Nanobody substitutions against ATP phosphoribosyltransferase

The starting design is a nanobody modelled against ATP phosphoribosyltransferase, possibly just one domain of the enzyme. All structures and binding effects here are computed predictions, not experimental findings. Numbering runs sequentially along each chain rather than following an antibody scheme.

Target: MKIVDIITESSTKLIANKKSWAEPDKRNDIQEIKTLLLAVIEARGKVLIDLNVHEKNLDAVIEALPAMKKPTVSKLYKSDYYAVETVISKNNINILIPKLKAMGAEDILELDISKIVH

Starting nanobody: QVQLQESGGGLVQAGGSLRLSCAASGRSISKAALGWYRQAPGKERELVATITPSGNQAYADSVRGRFTIARDNAKNTVYLQMNSLNPEDTAVYYCNADEYHEDIGDSLFYWGQGTQVTVSS

The nanobody lies across two helical stretches of the target and their adjoining loops. In CDR2, Thr52, Ser54 and Asn56 hydrogen-bond to the target's Glu63, while Thr50 rests on its Lys99 and Ala58 on its Ala102 and Met103. In CDR3, Asp98 forms a salt bridge with target Lys99, Tyr100 covers the target's Pro66–Met68 loop, and Asp106 hydrogen-bonds to target Ser89. The binder's Tyr37, Phe109 and Trp111 gather around target Ile95.

The first variant puts tyrosine in place of the binder's Asp98, and computed binding is essentially unchanged. The salt bridge to target Lys99 gives way to packing on target Leu65 and Pro66, which perhaps repays the loss. The starting design remains the incumbent, the best so far and the basis for further substitutions.

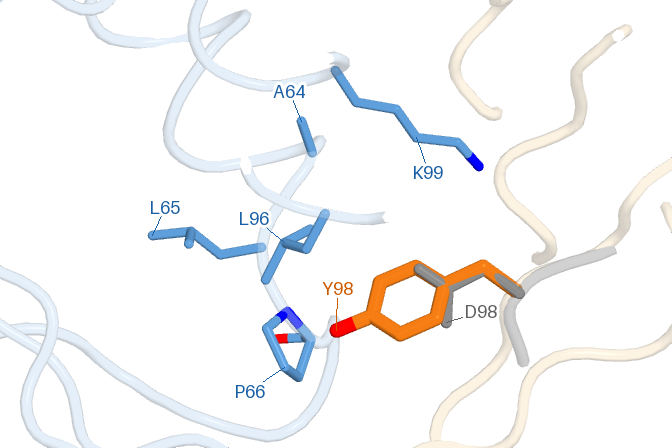
Tyrosine (orange) in place of Asp98 (gray), with target residues in blue, including Leu65, Pro66 and Lys99. These views use one predicted model apiece and draw its polar contacts as dashes; the text counts only contacts that most of the models share.

Isoleucine in place of Gln57 in CDR2 leaves predicted binding about level and is not kept. Either side chain only grazes target Met103, so the added hydrophobicity has little to act on. Framework Leu47 loses contact with target Lys99, at no evident net cost.

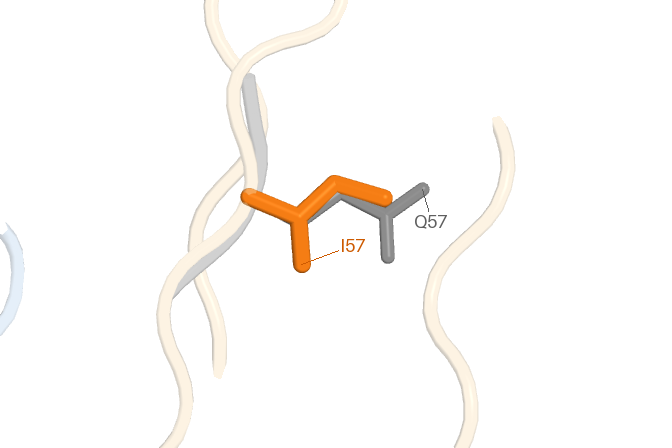
Isoleucine in place of Gln57, with no target residue near enough to draw.

With phenylalanine in place of the binder's Asp106, computed binding goes down sharply, and the variant is dropped. The model cannot place it reliably on the target. A phenyl ring cannot reproduce the aspartate's hydrogen bond to target Ser89, and its bulk may also suit this polar spot poorly.

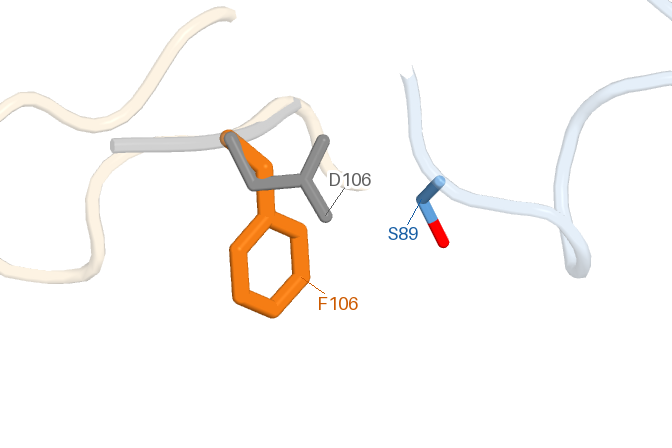
Phenylalanine in place of Asp106, beside target Ser89.

Threonine in place of Pro53, asparagine in place of Ser54, phenylalanine in place of Asp98 and histidine in place of Tyr100 are together predicted to impair binding severely. No dependable pose emerges. The original residues engage the target's Glu63, Lys99 and Pro66–Met68 loop, so the cause cannot be localized, and the incumbent stands.

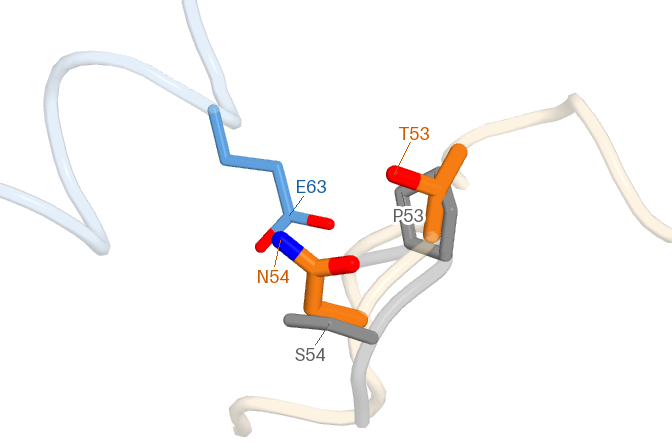
Threonine in place of Pro53 and asparagine in place of Ser54, overlaid on the earlier design's pose, with target Glu63.

Glutamate in place of the binder's Asp98 is predicted to improve binding, and this variant becomes the incumbent. The salt bridge to target Lys99 persists, although framework Tyr37 loses its hydrogen bond to the backbone of target Ile95. The extra methylene may let the carboxylate meet the lysine more comfortably.

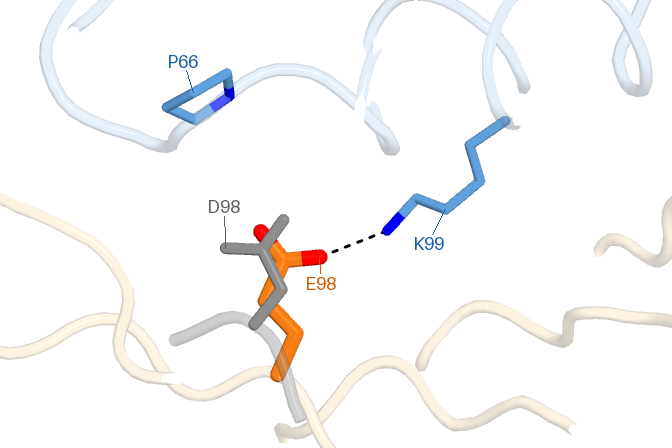
Glutamate in place of Asp98, with target Pro66 and Lys99.

Computed binding goes down with histidine in place of the binder's Thr52, so threonine stays. The histidine still lies against target Glu63 but makes no hydrogen bond to it. A small hydroxyl is apparently better placed for this carboxylate than an imidazole ring.

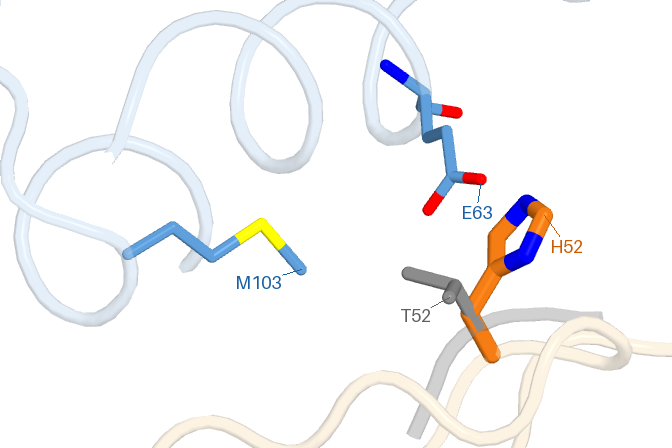
Histidine in place of Thr52, with target Glu63 and Met103.

Asparagine in place of Pro53 and valine in place of Ala58, both in CDR2, bring a large fall in computed binding and are discarded. The pose becomes uncertain. Losing proline may loosen the loop beside target Glu63, or valine may crowd target Ala102 and Met103, where alanine fits.

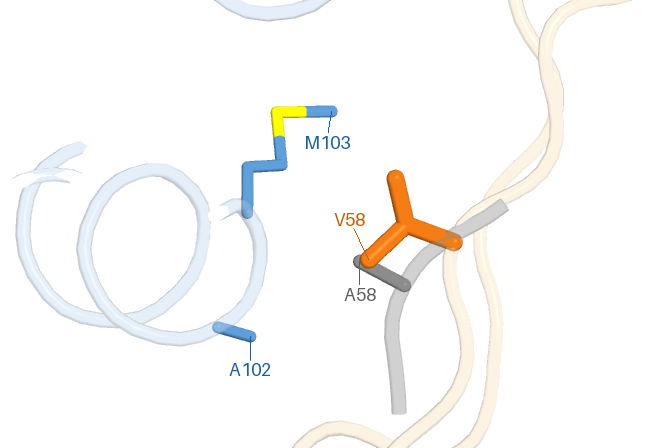
Valine in place of Ala58, with target Ala102 and Met103.

The next variant has isoleucine in place of Ala33 in CDR1 and phenylalanine in place of Tyr100 in CDR3. Computed binding goes up, and both are carried forward. Where alanine only brushes target Lys99, isoleucine packs against target Ala64. The incumbent's tyrosine contacts target Ala67 and Met68, and phenylalanine takes in Pro66 as well. Both add nonpolar contact, though their shares of the gain are unknown.

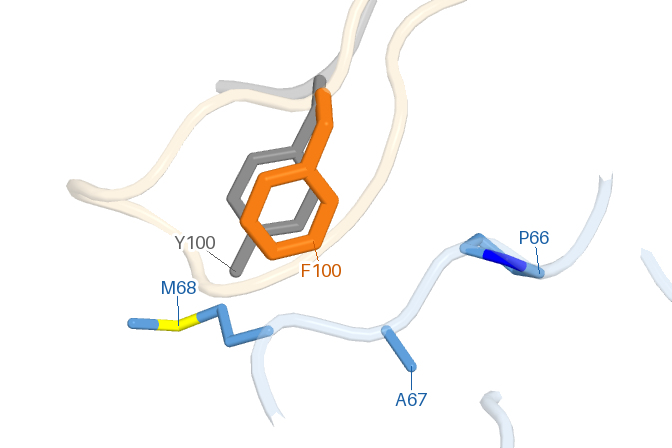
Phenylalanine in place of Tyr100, with target Pro66, Ala67 and Met68.

Serine in place of Thr50, tryptophan in place of Pro53, proline in place of Phe100 and methionine in place of Ser107 are predicted to impair binding greatly, and none is kept. The model settles on no convincing complex. Removing the ring from the target's Pro66–Met68 loop is one plausible cause, and new bulk near target Glu63 is another.

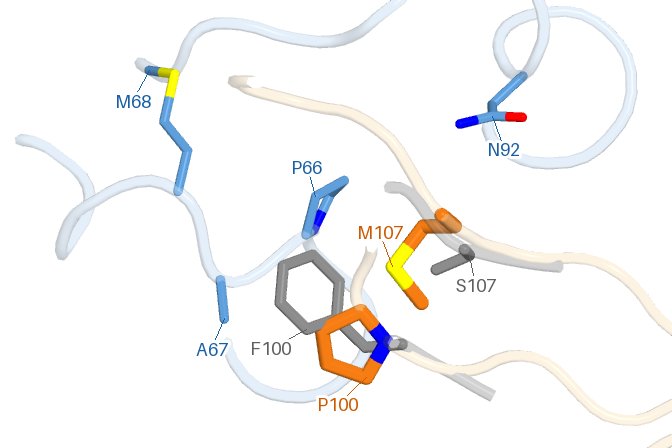
Proline in place of Phe100 and methionine in place of Ser107, with target Pro66, Ala67, Met68 and Asn92.

Arginine in place of Glu102 in CDR3 raises computed binding and gives a new incumbent. Both residues make only glancing contact with target Met68, so the contacts do not explain the gain. Reversing a charge in this acidic binder loop could have a longer-range effect.

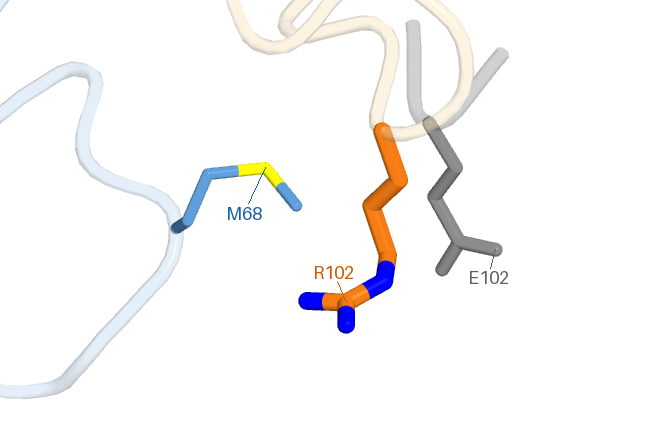
Arginine in place of Glu102, beside target Met68.

With valine in place of the binder's Ala58 and phenylalanine in place of its Tyr59, computed binding goes down steeply, and the incumbent holds. Valine keeps target Met103 but loses Ala102, and residue 59 loses its faint contact with that alanine. The binder's Leu47 and Thr50 leave target Lys99 for Ala102 and Met103 respectively, and its Thr52 picks up target Ala60. This suggests that the binder shifts, perhaps to accommodate valine, although that substitution is not isolated.

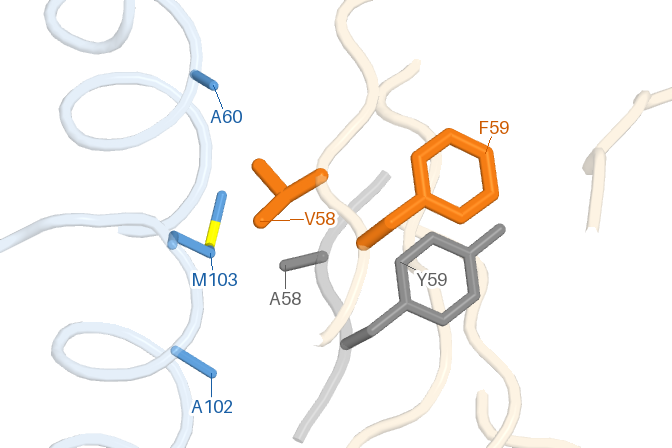
Valine in place of Ala58 and phenylalanine in place of Tyr59, with target Ala60, Ala102 and Met103.

Another variant combines isoleucine in place of Ala58, isoleucine in place of Tyr59, tyrosine in place of Phe100 and leucine in place of Gly105. Predicted binding is far weaker, and it is set aside without a trustworthy pose. Tyrosine at 100 is tolerated in the starting design, so suspicion falls more on the others, including another branched side chain facing target Ala102 and Met103.

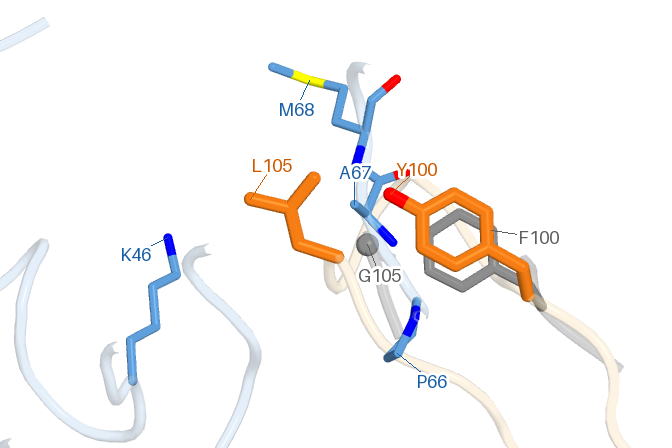
Tyrosine in place of Phe100 and leucine in place of Gly105, with target Lys46, Pro66, Ala67 and Met68.

Tyrosine in place of the binder's Ser54 is predicted to impair binding and is not adopted. The backbone hydrogen bond to target Glu63 survives, but the side-chain bond is replaced by packing. Tyrosine's hydroxyl probably sits too far out to do the serine's job.

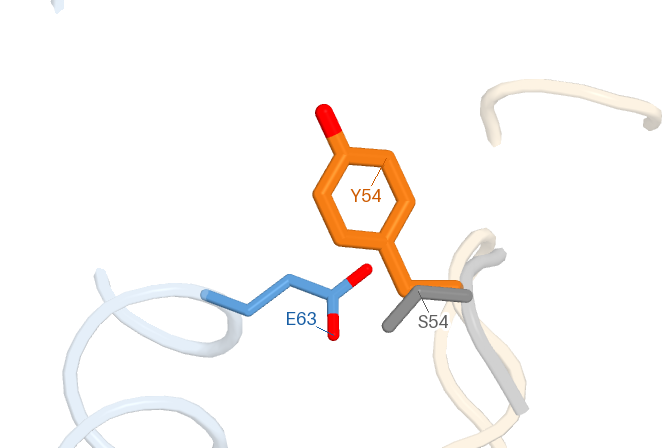
Tyrosine in place of Ser54, beside target Glu63.

Valine in place of Thr50, phenylalanine in place of Asn56, glycine in place of Ala58 and glutamate in place of Asp103 arrive together. Computed binding goes up, and all four enter the incumbent. Valine keeps target Lys99 and adds Met103. Phenylalanine gives up the hydrogen bond to target Glu63 but spreads over target Asn57, Ala60 and Met103. Glycine makes little contact, and binder residue 103 has no steady partner before or after.

Nearby, the binder's Leu47 gains target Pro98, its Thr52 gains target Met103, and its Tyr59 forms a backbone-to-backbone hydrogen bond with target Ala102. Glycine may allow a closer approach while the nonpolar side chains enclose the methionine, but no single substitution can be credited.

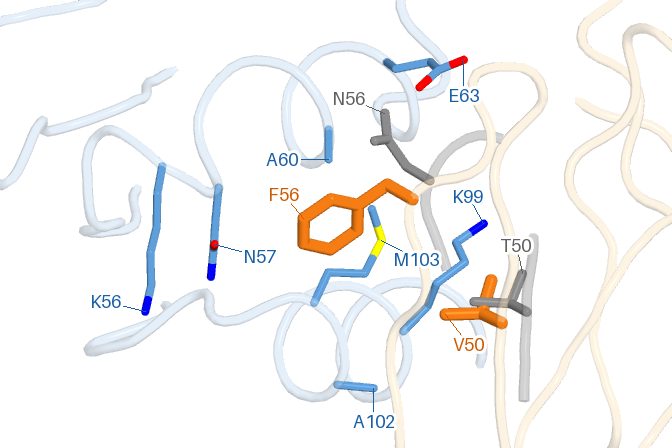
Phenylalanine in place of Asn56 and valine in place of Thr50, with target residues including Asn57, Ala60, Glu63, Lys99 and Met103.

Glutamate in place of Val50, together with tyrosine in place of each of Ser54, Glu98 and Arg102, lowers computed binding drastically. The variant has no reliable pose and is dropped. It introduces a charge beside target Met103, removes the salt bridge to target Lys99, and repeats the substitution at 54 that is unfavorable alone. Any of these may contribute.

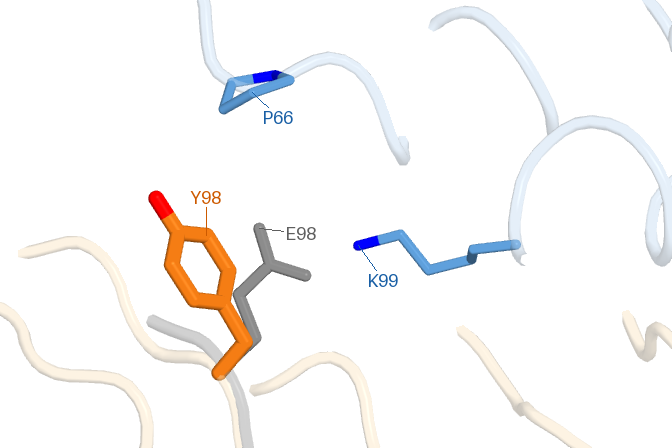
Tyrosine in place of Glu98, overlaid on the earlier design's pose, with target Pro66 and Lys99.

Arginine in place of Thr52, leucine in place of Pro53, threonine in place of Phe100 and isoleucine in place of Gly105 are predicted to impair binding heavily, leaving the incumbent unchanged. The model again finds no credible placement. Arginine could in principle pair with target Glu63 but may be too long here, and threonine offers the target's Pro66–Met68 loop much less surface than a ring.

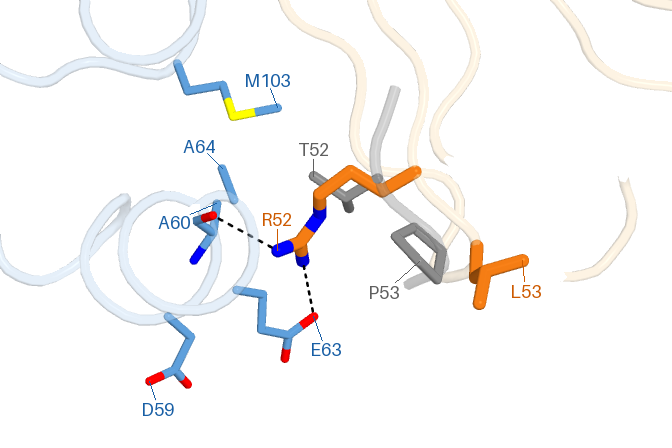
Arginine in place of Thr52 and leucine in place of Pro53, with target residues including Ala60, Glu63 and Met103.

Alanine in place of Ser30 in CDR1 makes no appreciable difference to computed binding and is not retained. Neither residue has a lasting contact with the target.

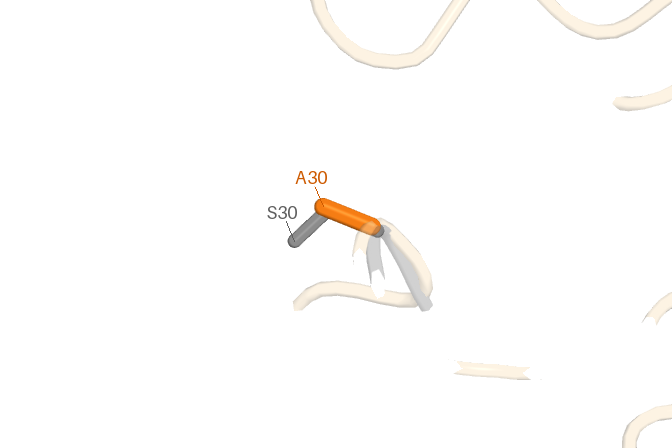
Alanine in place of Ser30, with no target residue near enough to draw.

The best design overall carries Ile33, Val50, Phe56, Gly58, Glu98, Phe100, Arg102 and Glu103. It is predicted to bind far better than the start, with moderate confidence in the modelled interface.

Final nanobody: QVQLQESGGGLVQAGGSLRLSCAASGRSISKAILGWYRQAPGKERELVAVITPSGFQGYADSVRGRFTIARDNAKNTVYLQMNSLNPEDTAVYYCNAEEFHREIGDSLFYWGQGTQVTVSS

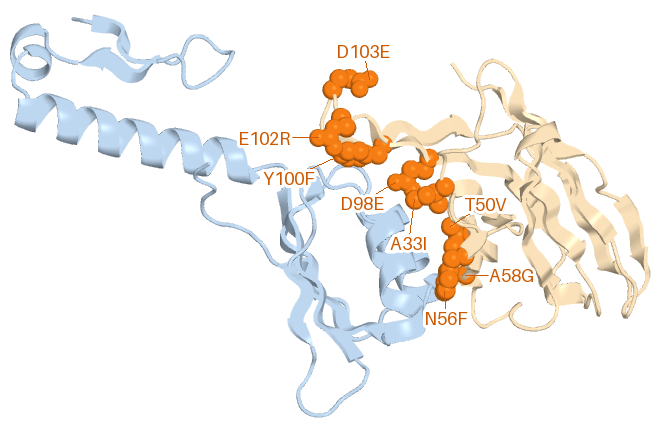
The final complex, with the target pale blue, the binder pale orange and side chains that differ from the start as orange spheres.

The predictions favor small hydroxyl side chains at binder positions 52 and 54 for target Glu63, glutamate at 98 for target Lys99, and aspartate at 106 for target Ser89 and Asn91. Around these polar anchors they favor nonpolar packing: Val50 and Phe56 on target Met103, Ile33 on target Ala64, and Phe100 on the target's Pro66–Met68 loop, though these gains come only in combinations. Leu47 and Phe109 continue to cover target Pro98 and Ile95 respectively, and arginine is preferred to glutamate at binder position 102.

The predictions argue against rings at 52, 54 and 106, each unfavorable alone. Less firmly, since the evidence comes from combined substitutions, they favor keeping Pro53 and avoiding branched side chains at 58, where glycine or alanine leaves room for the target's helix.